The target is dihydrofolate reductase from Halobacteria, the enzyme that reduces dihydrofolate to tetrahydrofolate.

Target sequence: MSGRDSARPRVVLVAAVAENGVIGVDGGMPWHYPADLRHFKETTTGHPVVMGRTTYESIVADLGGPLPDRTNVVLSTRDLDLPEGAVLADSLDRALERAREAPGGDTVYVVGGETVYEQFLDRADALVLTEVPESPEGDTHFPAFDAEMWREVERREAGELAFVTYERR

The binder is a 68-residue, three-helix minibinder that starts as: RPLTDPERKARNHAHAERLIAKIERYKGGGQYRAAMRLIFATFRLADPDDHDIVGQLYRLFREVKARL

Here is the predicted structure of the unmutated complex.
Amino acid sequence: MSGRDSARPRVVLVAAVAENGVIGVDGGMPWHYPADLRHFKETTTGHPVVMGRTTYESIVADLGGPLPDRTNVVLSTRDLDLPEGAVLADSLDRALERAREAPGGDTVYVVGGETVYEQFLDRADALVLTEVPESPEGDTHFPAFDAEMWREVERREAGELAFVTYERR
Amino acid sequence: RPLTDPERKARNHAHAERLIAKIERYKGGGQYRAAMRLIFATFRLADPDDHDIVGQLYRLFREVKARL
């Protein structure tokens, strides 16, 4: 008997992953594929997104605020002063509660970084991964996941990229 | 009060235009990695059907990538 919270959101990890598992280096991405970023926007808009503090701070440094049109759920044990559009969660359960309360909260997207992917993998219902045809050096990686636990259910080629959906078996 | 869809699109368009102006300044100053980083951030904000903004971003992407 499991899954006692039938109202919990569907949890989907979203990442662009190199052939060698790299997702980042020095707080950024070591590749340049606009198609992946447009896919990211299209996939996540209208739903809550869960991210770590470092990822959130990087977004704010670039944009001057949280990702628009998506409740940004910031996973951190620090007391953060967050603007409209972002909310704090100090645990995975709290993050899912905040996501469920947000517009579009039937589905929540986990958008990184590495530690947050690792924390949410056991909770994930799906993985939406962009396969990037590169093997750069990097300091963060997408967590290994067991092919016996995850089934590829969709694959779409887009130029050099593939957008692949896995669902938990 | 929540914004309507046209209001959200107008806000996103205006925001993207401010970022594009900054991208142009980075490019003009030879700061190509900073320009590219901001181009990518702007793609994550821009509405996909805002053809003016998306067209400007792809032009800037090609121009900056050629200098990296």

The site spans two target helices and their neighboring loops. One side presents H32, P34, L37, R38 and K41, and the other D62, L63, P68 and D69. The binder's second helix reaches across both, with its third helix on the P34 side and its first on the D69 side. All structures and changes in binding described here are computed, not measured.

## Variant 1: R8→K

R8→K is predicted to hurt binding. In the starting design, binder R8 on the first helix forms a salt bridge with target D69. Lysine keeps the charge, but the model cannot place this variant reliably on the target. Arginine's longer reach and forked hydrogen-bonding group may matter here, and R8 stays.

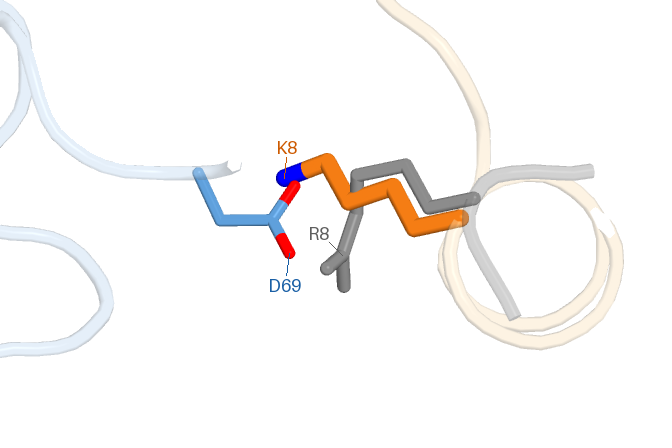
R8→K beside target D69, with the old side chain in gray, the new one in orange and the target residue in blue. Here and below, any dashes link polar atoms that lie close in one sampled model; some don't hold up in repeat predictions, and the text doesn't count them.

## Variant 2: V54→E

By the model's reckoning, the V54→E variant binds about as well as the starting design. Binder V54, on the third helix, only grazes target R38, whereas glutamate forms salt bridges with target R38 and K41. Among other shifts, binder D47 loses its own bridge to K41 and binder F43 leaves R38. Gains and losses may cancel, and the edit is not kept.

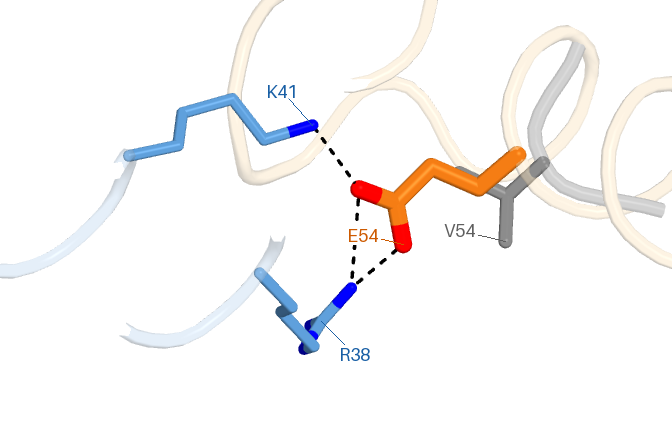
V54→E with target R38 and K41.

## Variant 3: L19→T

With L19→T, predicted binding is greatly diminished. Binder L19, on the first helix, only brushes target D62 and L63, yet the threonine variant has no dependable bound arrangement. So light a contact hardly explains the loss. Leucine may support the binder's own helical packing in a way that a short, polar, β-branched residue cannot. L19 stays.

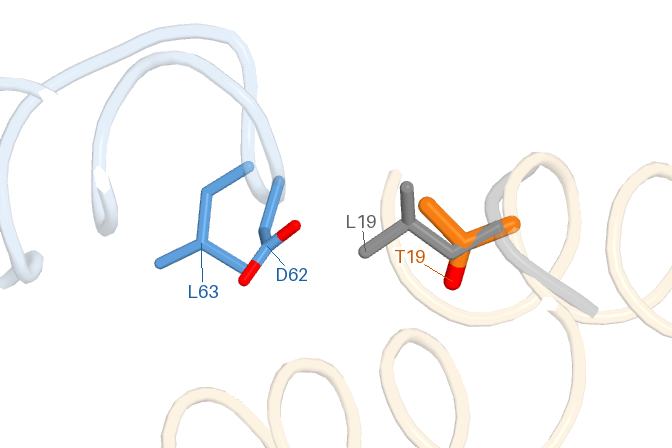
L19→T, laid onto the earlier design's pose, with target D62 and L63.

## Variant 4: L68→S

For L68→S, the computed effect on binding is unfavorable. L68, the binder's last residue, lies just within reach of target H32. With serine, the binder's placement becomes uncertain, leaving no trustworthy contacts to explain the drop. The starting design remains the best design so far.

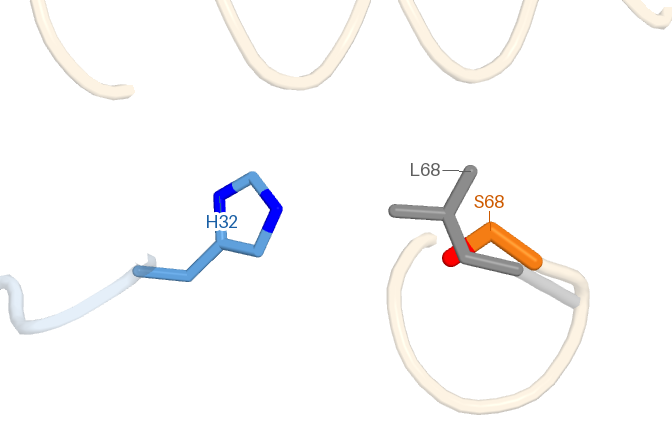
L68→S near target H32.

## Variant 5: R44→M

Consider R44→M: relative to the best design so far, modelled affinity is greatly raised. Binder R44, on the second helix, rests against target L37 and F40 and has a backbone hydrogen bond to target R70. Methionine keeps all of these, so the contacts alone do not explain the gain. A flexible, uncharged side chain probably suits these hydrophobic neighbors by avoiding the cost of burying a charge. The edit is carried forward.

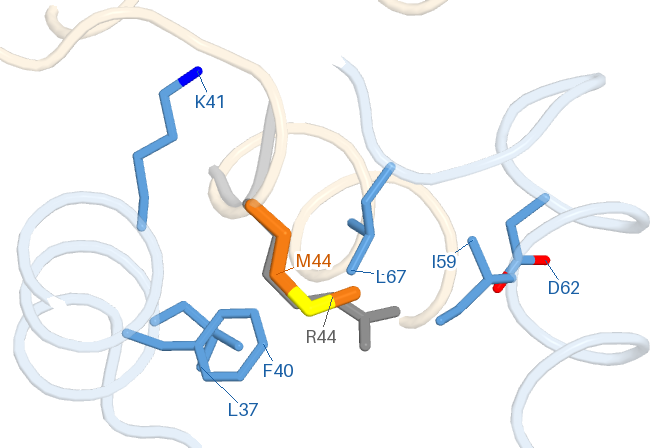
R44→M among target L37, F40, K41, I59, D62 and L67.

## Variant 6: R37→H

Once R37→H is in the sequence, affinity is expected to be about unchanged. Binder R37, on the second helix, lies against target D62 and forms a salt bridge with it. Histidine stays against D62 and offers a hydrogen bond instead, while binder F40 and A41 lose contact with target M29 and L63, respectively. Either polar partner seems to satisfy D62, and R37 is retained.

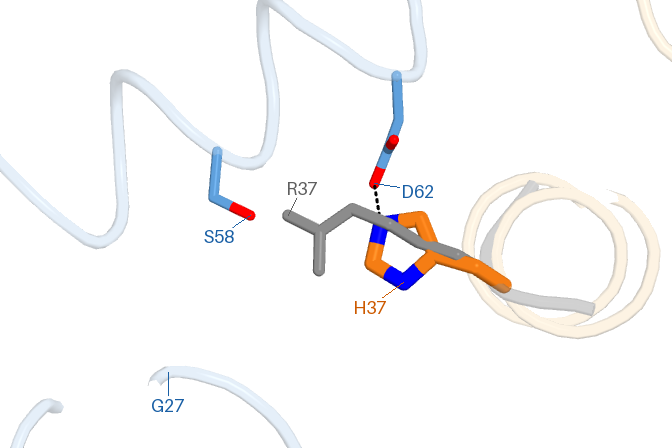
R37→H with target G27, S58 and D62.

## Variant 7: L45→I

L45→I is predicted to help binding. Binder L45, toward the end of the second helix, contacts target P68 and has a backbone hydrogen bond to target K41. Isoleucine gives up that bond but meets both target L63 and P68, and binder M44 now reaches target L67.

Nearby, binder D47 no longer sits close to the like charge of target D69, while binder P48 loses contact with target K41 and E42. Better hydrophobic fit and less repulsion plausibly outweigh the losses. I45 is carried forward with M44.

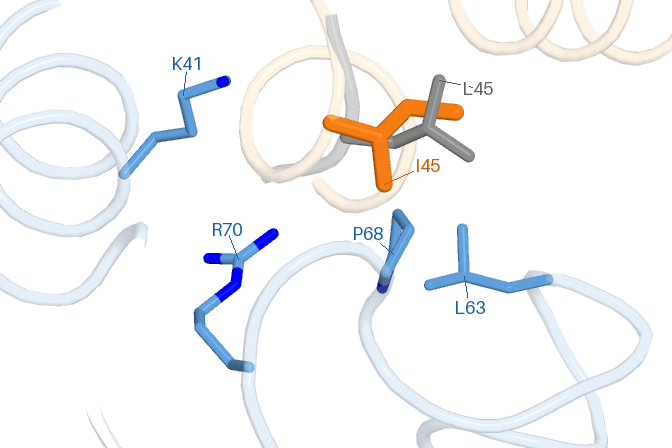
L45→I with target K41, L63, P68 and R70.

## Variant 8: V54→L

The model rates the V54→L variant a stronger binder than the best design so far. Where valine scarcely reaches target R38, the longer leucine settles against it, with no other contact changing. Since glutamate brings no net gain here in the starting design, nonpolar packing may be a better use of this position than charge pairing. L54 is kept.

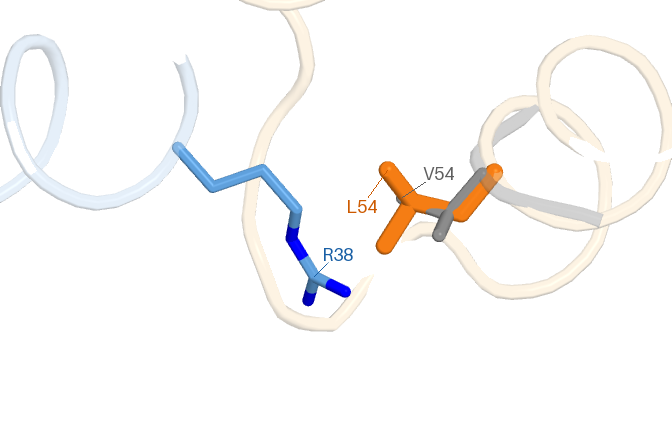
V54→L beside target R38.

## Variant 9: L19→F

With L19→F, computed binding is sharply diminished. Binder L19 now sits against target L63, and phenylalanine does too. However, binder H15 loses its hydrogen bond to the L63 backbone, and binder R37 and L38 no longer pack against target D62. The ring probably crowds its neighbors out of position. Taken with threonine, this suggests a space sized for leucine, which stays.

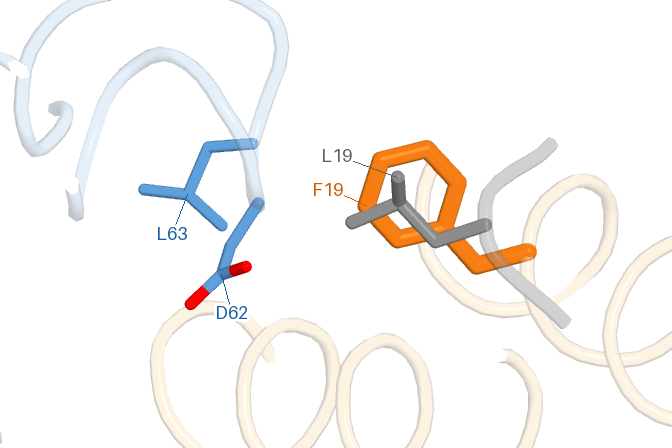
L19→F with target D62 and L63.

## Variant 10: M36→F

For M36→F, the predicted effect on binding is strongly unfavorable. Both side chains contact target H32 from the binder's second helix. With phenylalanine, though, binder F61 loses target H32 and binder Y58 loses its packing against target R38. The rigid ring may displace the third helix where flexible methionine accommodates it. M36 stays.

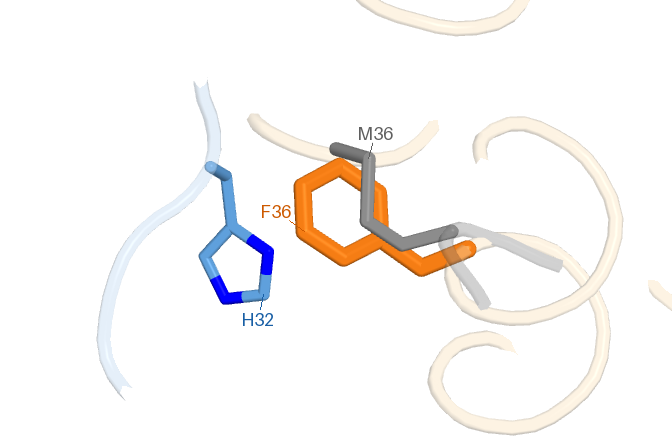
M36→F beside target H32.

## Variant 11: F43→R

Consider F43→R: modelled affinity falls far below that of the best design so far. Binder F43, on the second helix, lies against target P34 and R38, and with arginine the model finds no convincing complex. The edit likely costs twice, removing a broad nonpolar surface and putting a positive charge beside R38. F43 is retained.

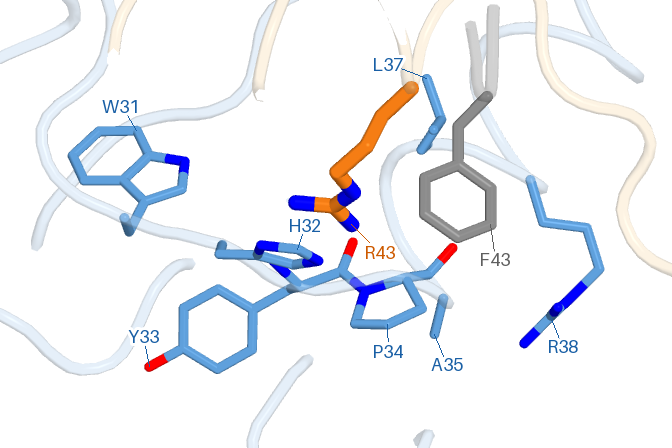
F43→R with the target stretch from W31 to R38.

## Variant 12: F40→Y

Once F40→Y is in the binder, affinity is expected to be lower. Binder F40, on the second helix, nestles against target H32, Y33, P34 and L37. Tyrosine trades P34 for target M29 and adds hydrogen bonds to the backbone of target W31 and Y33, while binder Y58 stops packing against target R38. The new bonds may not repay the cost of stripping water from the hydroxyl and making room for it. The edit is dropped.

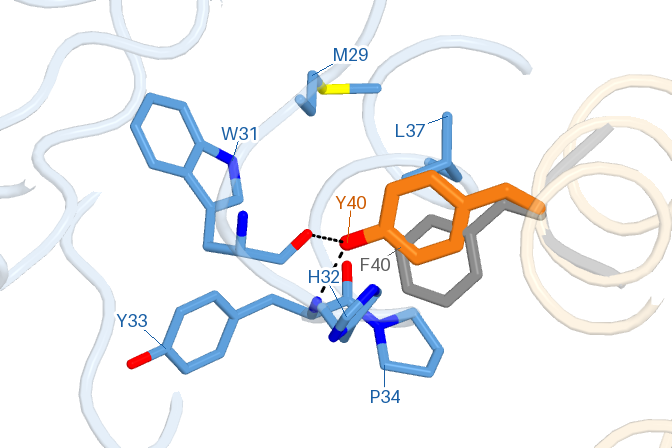
F40→Y among target M29, W31, H32, Y33, P34 and L37.

## Variant 13: L68→F

L68→F is predicted neither to help nor to hurt binding appreciably. Phenylalanine makes fuller contact with target H32 than leucine does, while binder R8 comes near the like charge of target K41. Extra packing from a possibly mobile chain end seems to be worth little, and L68 stays.

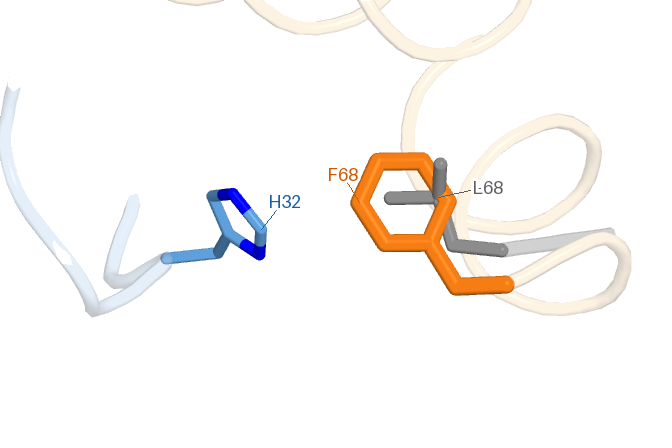
L68→F near target H32.

## Variant 14: F40→L

By the model's reckoning, the F40→L variant binds more strongly than the best design so far. Leucine keeps the contacts with target H32, P34 and L37 and exchanges target Y33 for M29. Binder A41 and Y58 lose their packing against target L63 and R38, respectively, so the gain is not simply more contact. Tyrosine also reaches M29 yet fares worse, which suggests that a smaller, wholly nonpolar side chain fits this spot better. L40 is carried forward.

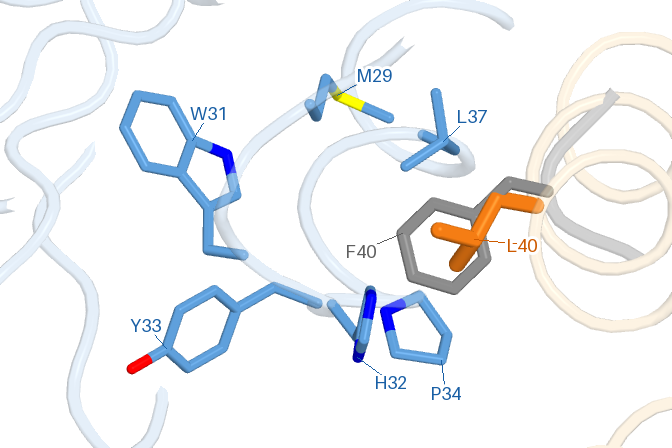
F40→L among target M29, W31, H32, Y33, P34 and L37.

## Variant 15: F61→K

With F61→K, predicted binding is diminished. Binder F61, on the third helix, leans on target H32 and P34, and lysine touches the same residues. The difference presumably lies in the quality of contact, since a flat aromatic face covers histidine and proline rings better than a thin, charged chain. F61 stays.

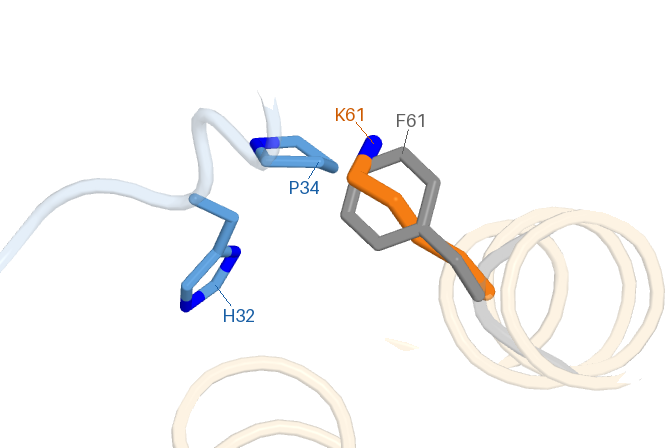
F61→K with target H32 and P34.

## Variant 16: L68→Q

For L68→Q, the computed effect on binding is roughly neutral. Glutamine gives up leucine's glancing contact with target H32 and finds no lasting partner on the target. That contact therefore seems dispensable, and serine's poorer result may reflect an effect on the binder's own terminus. The edit is not kept.

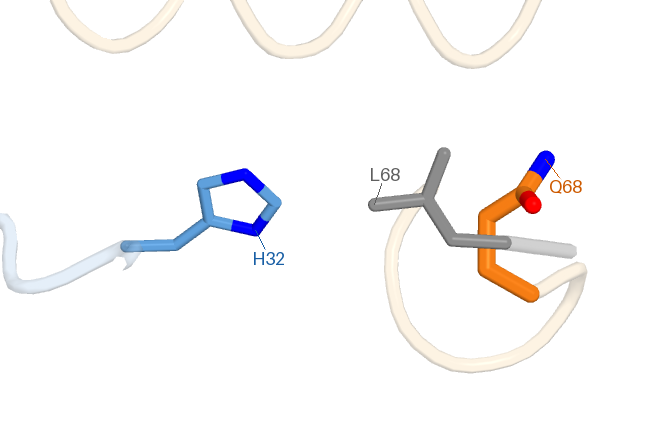
L68→Q near target H32.

## The final design

The best design overall carries F40→L + R44→M + L45→I + V54→L. It is predicted to bind far better than the starting design, and its interface is modelled with confidence.

Final sequence: RPLTDPERKARNHAHAERLIAKIERYKGGGQYRAAMRLILATFMIADPDDHDILGQLYRLFREVKARL

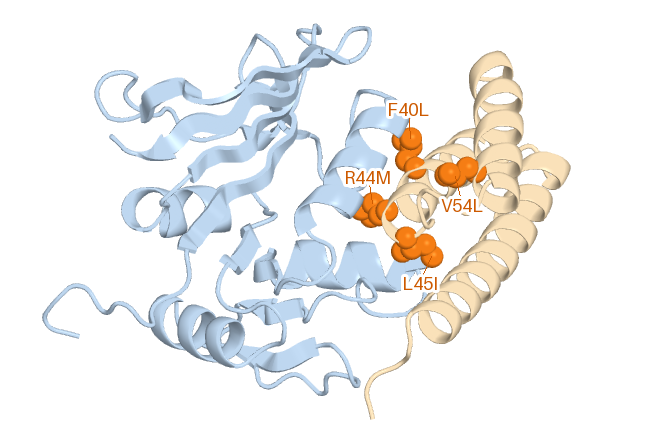
The whole final complex, with the target in pale blue, the binder in pale orange and the side chains that differ from the start as orange spheres.

## What this target wants

The predictions favor a nonpolar face on the binder's second helix. Its L40 fits against target M29, H32, P34 and L37, its F43 against target P34 and R38, its M44 against target L37, F40 and L67, and its I45 against target L63 and P68. On the third helix, they favor a leucine at 54 long enough to reach target R38, and an aromatic ring at 61 against target H32 and P34.

Polar contacts surround this core. Binder R8, R11 and N12 engage target D69, with arginine preferred to lysine at 8, and either arginine or histidine at binder position 37 serves target D62. Binder H15, D47 and Y58 pair with the target's L63 backbone, K41 and R38, respectively, though no variant edits them.

The predictions argue against charge at binder positions 43, 44 and 61, phenylalanine in place of L19 or M36, threonine at 19 and tyrosine at 40. Binder position 68 accepts leucine, phenylalanine or glutamine, but fares worse with serine. Across these variants, predicted binding gains more from well-sized hydrophobic side chains than from added hydrogen bonds or salt bridges.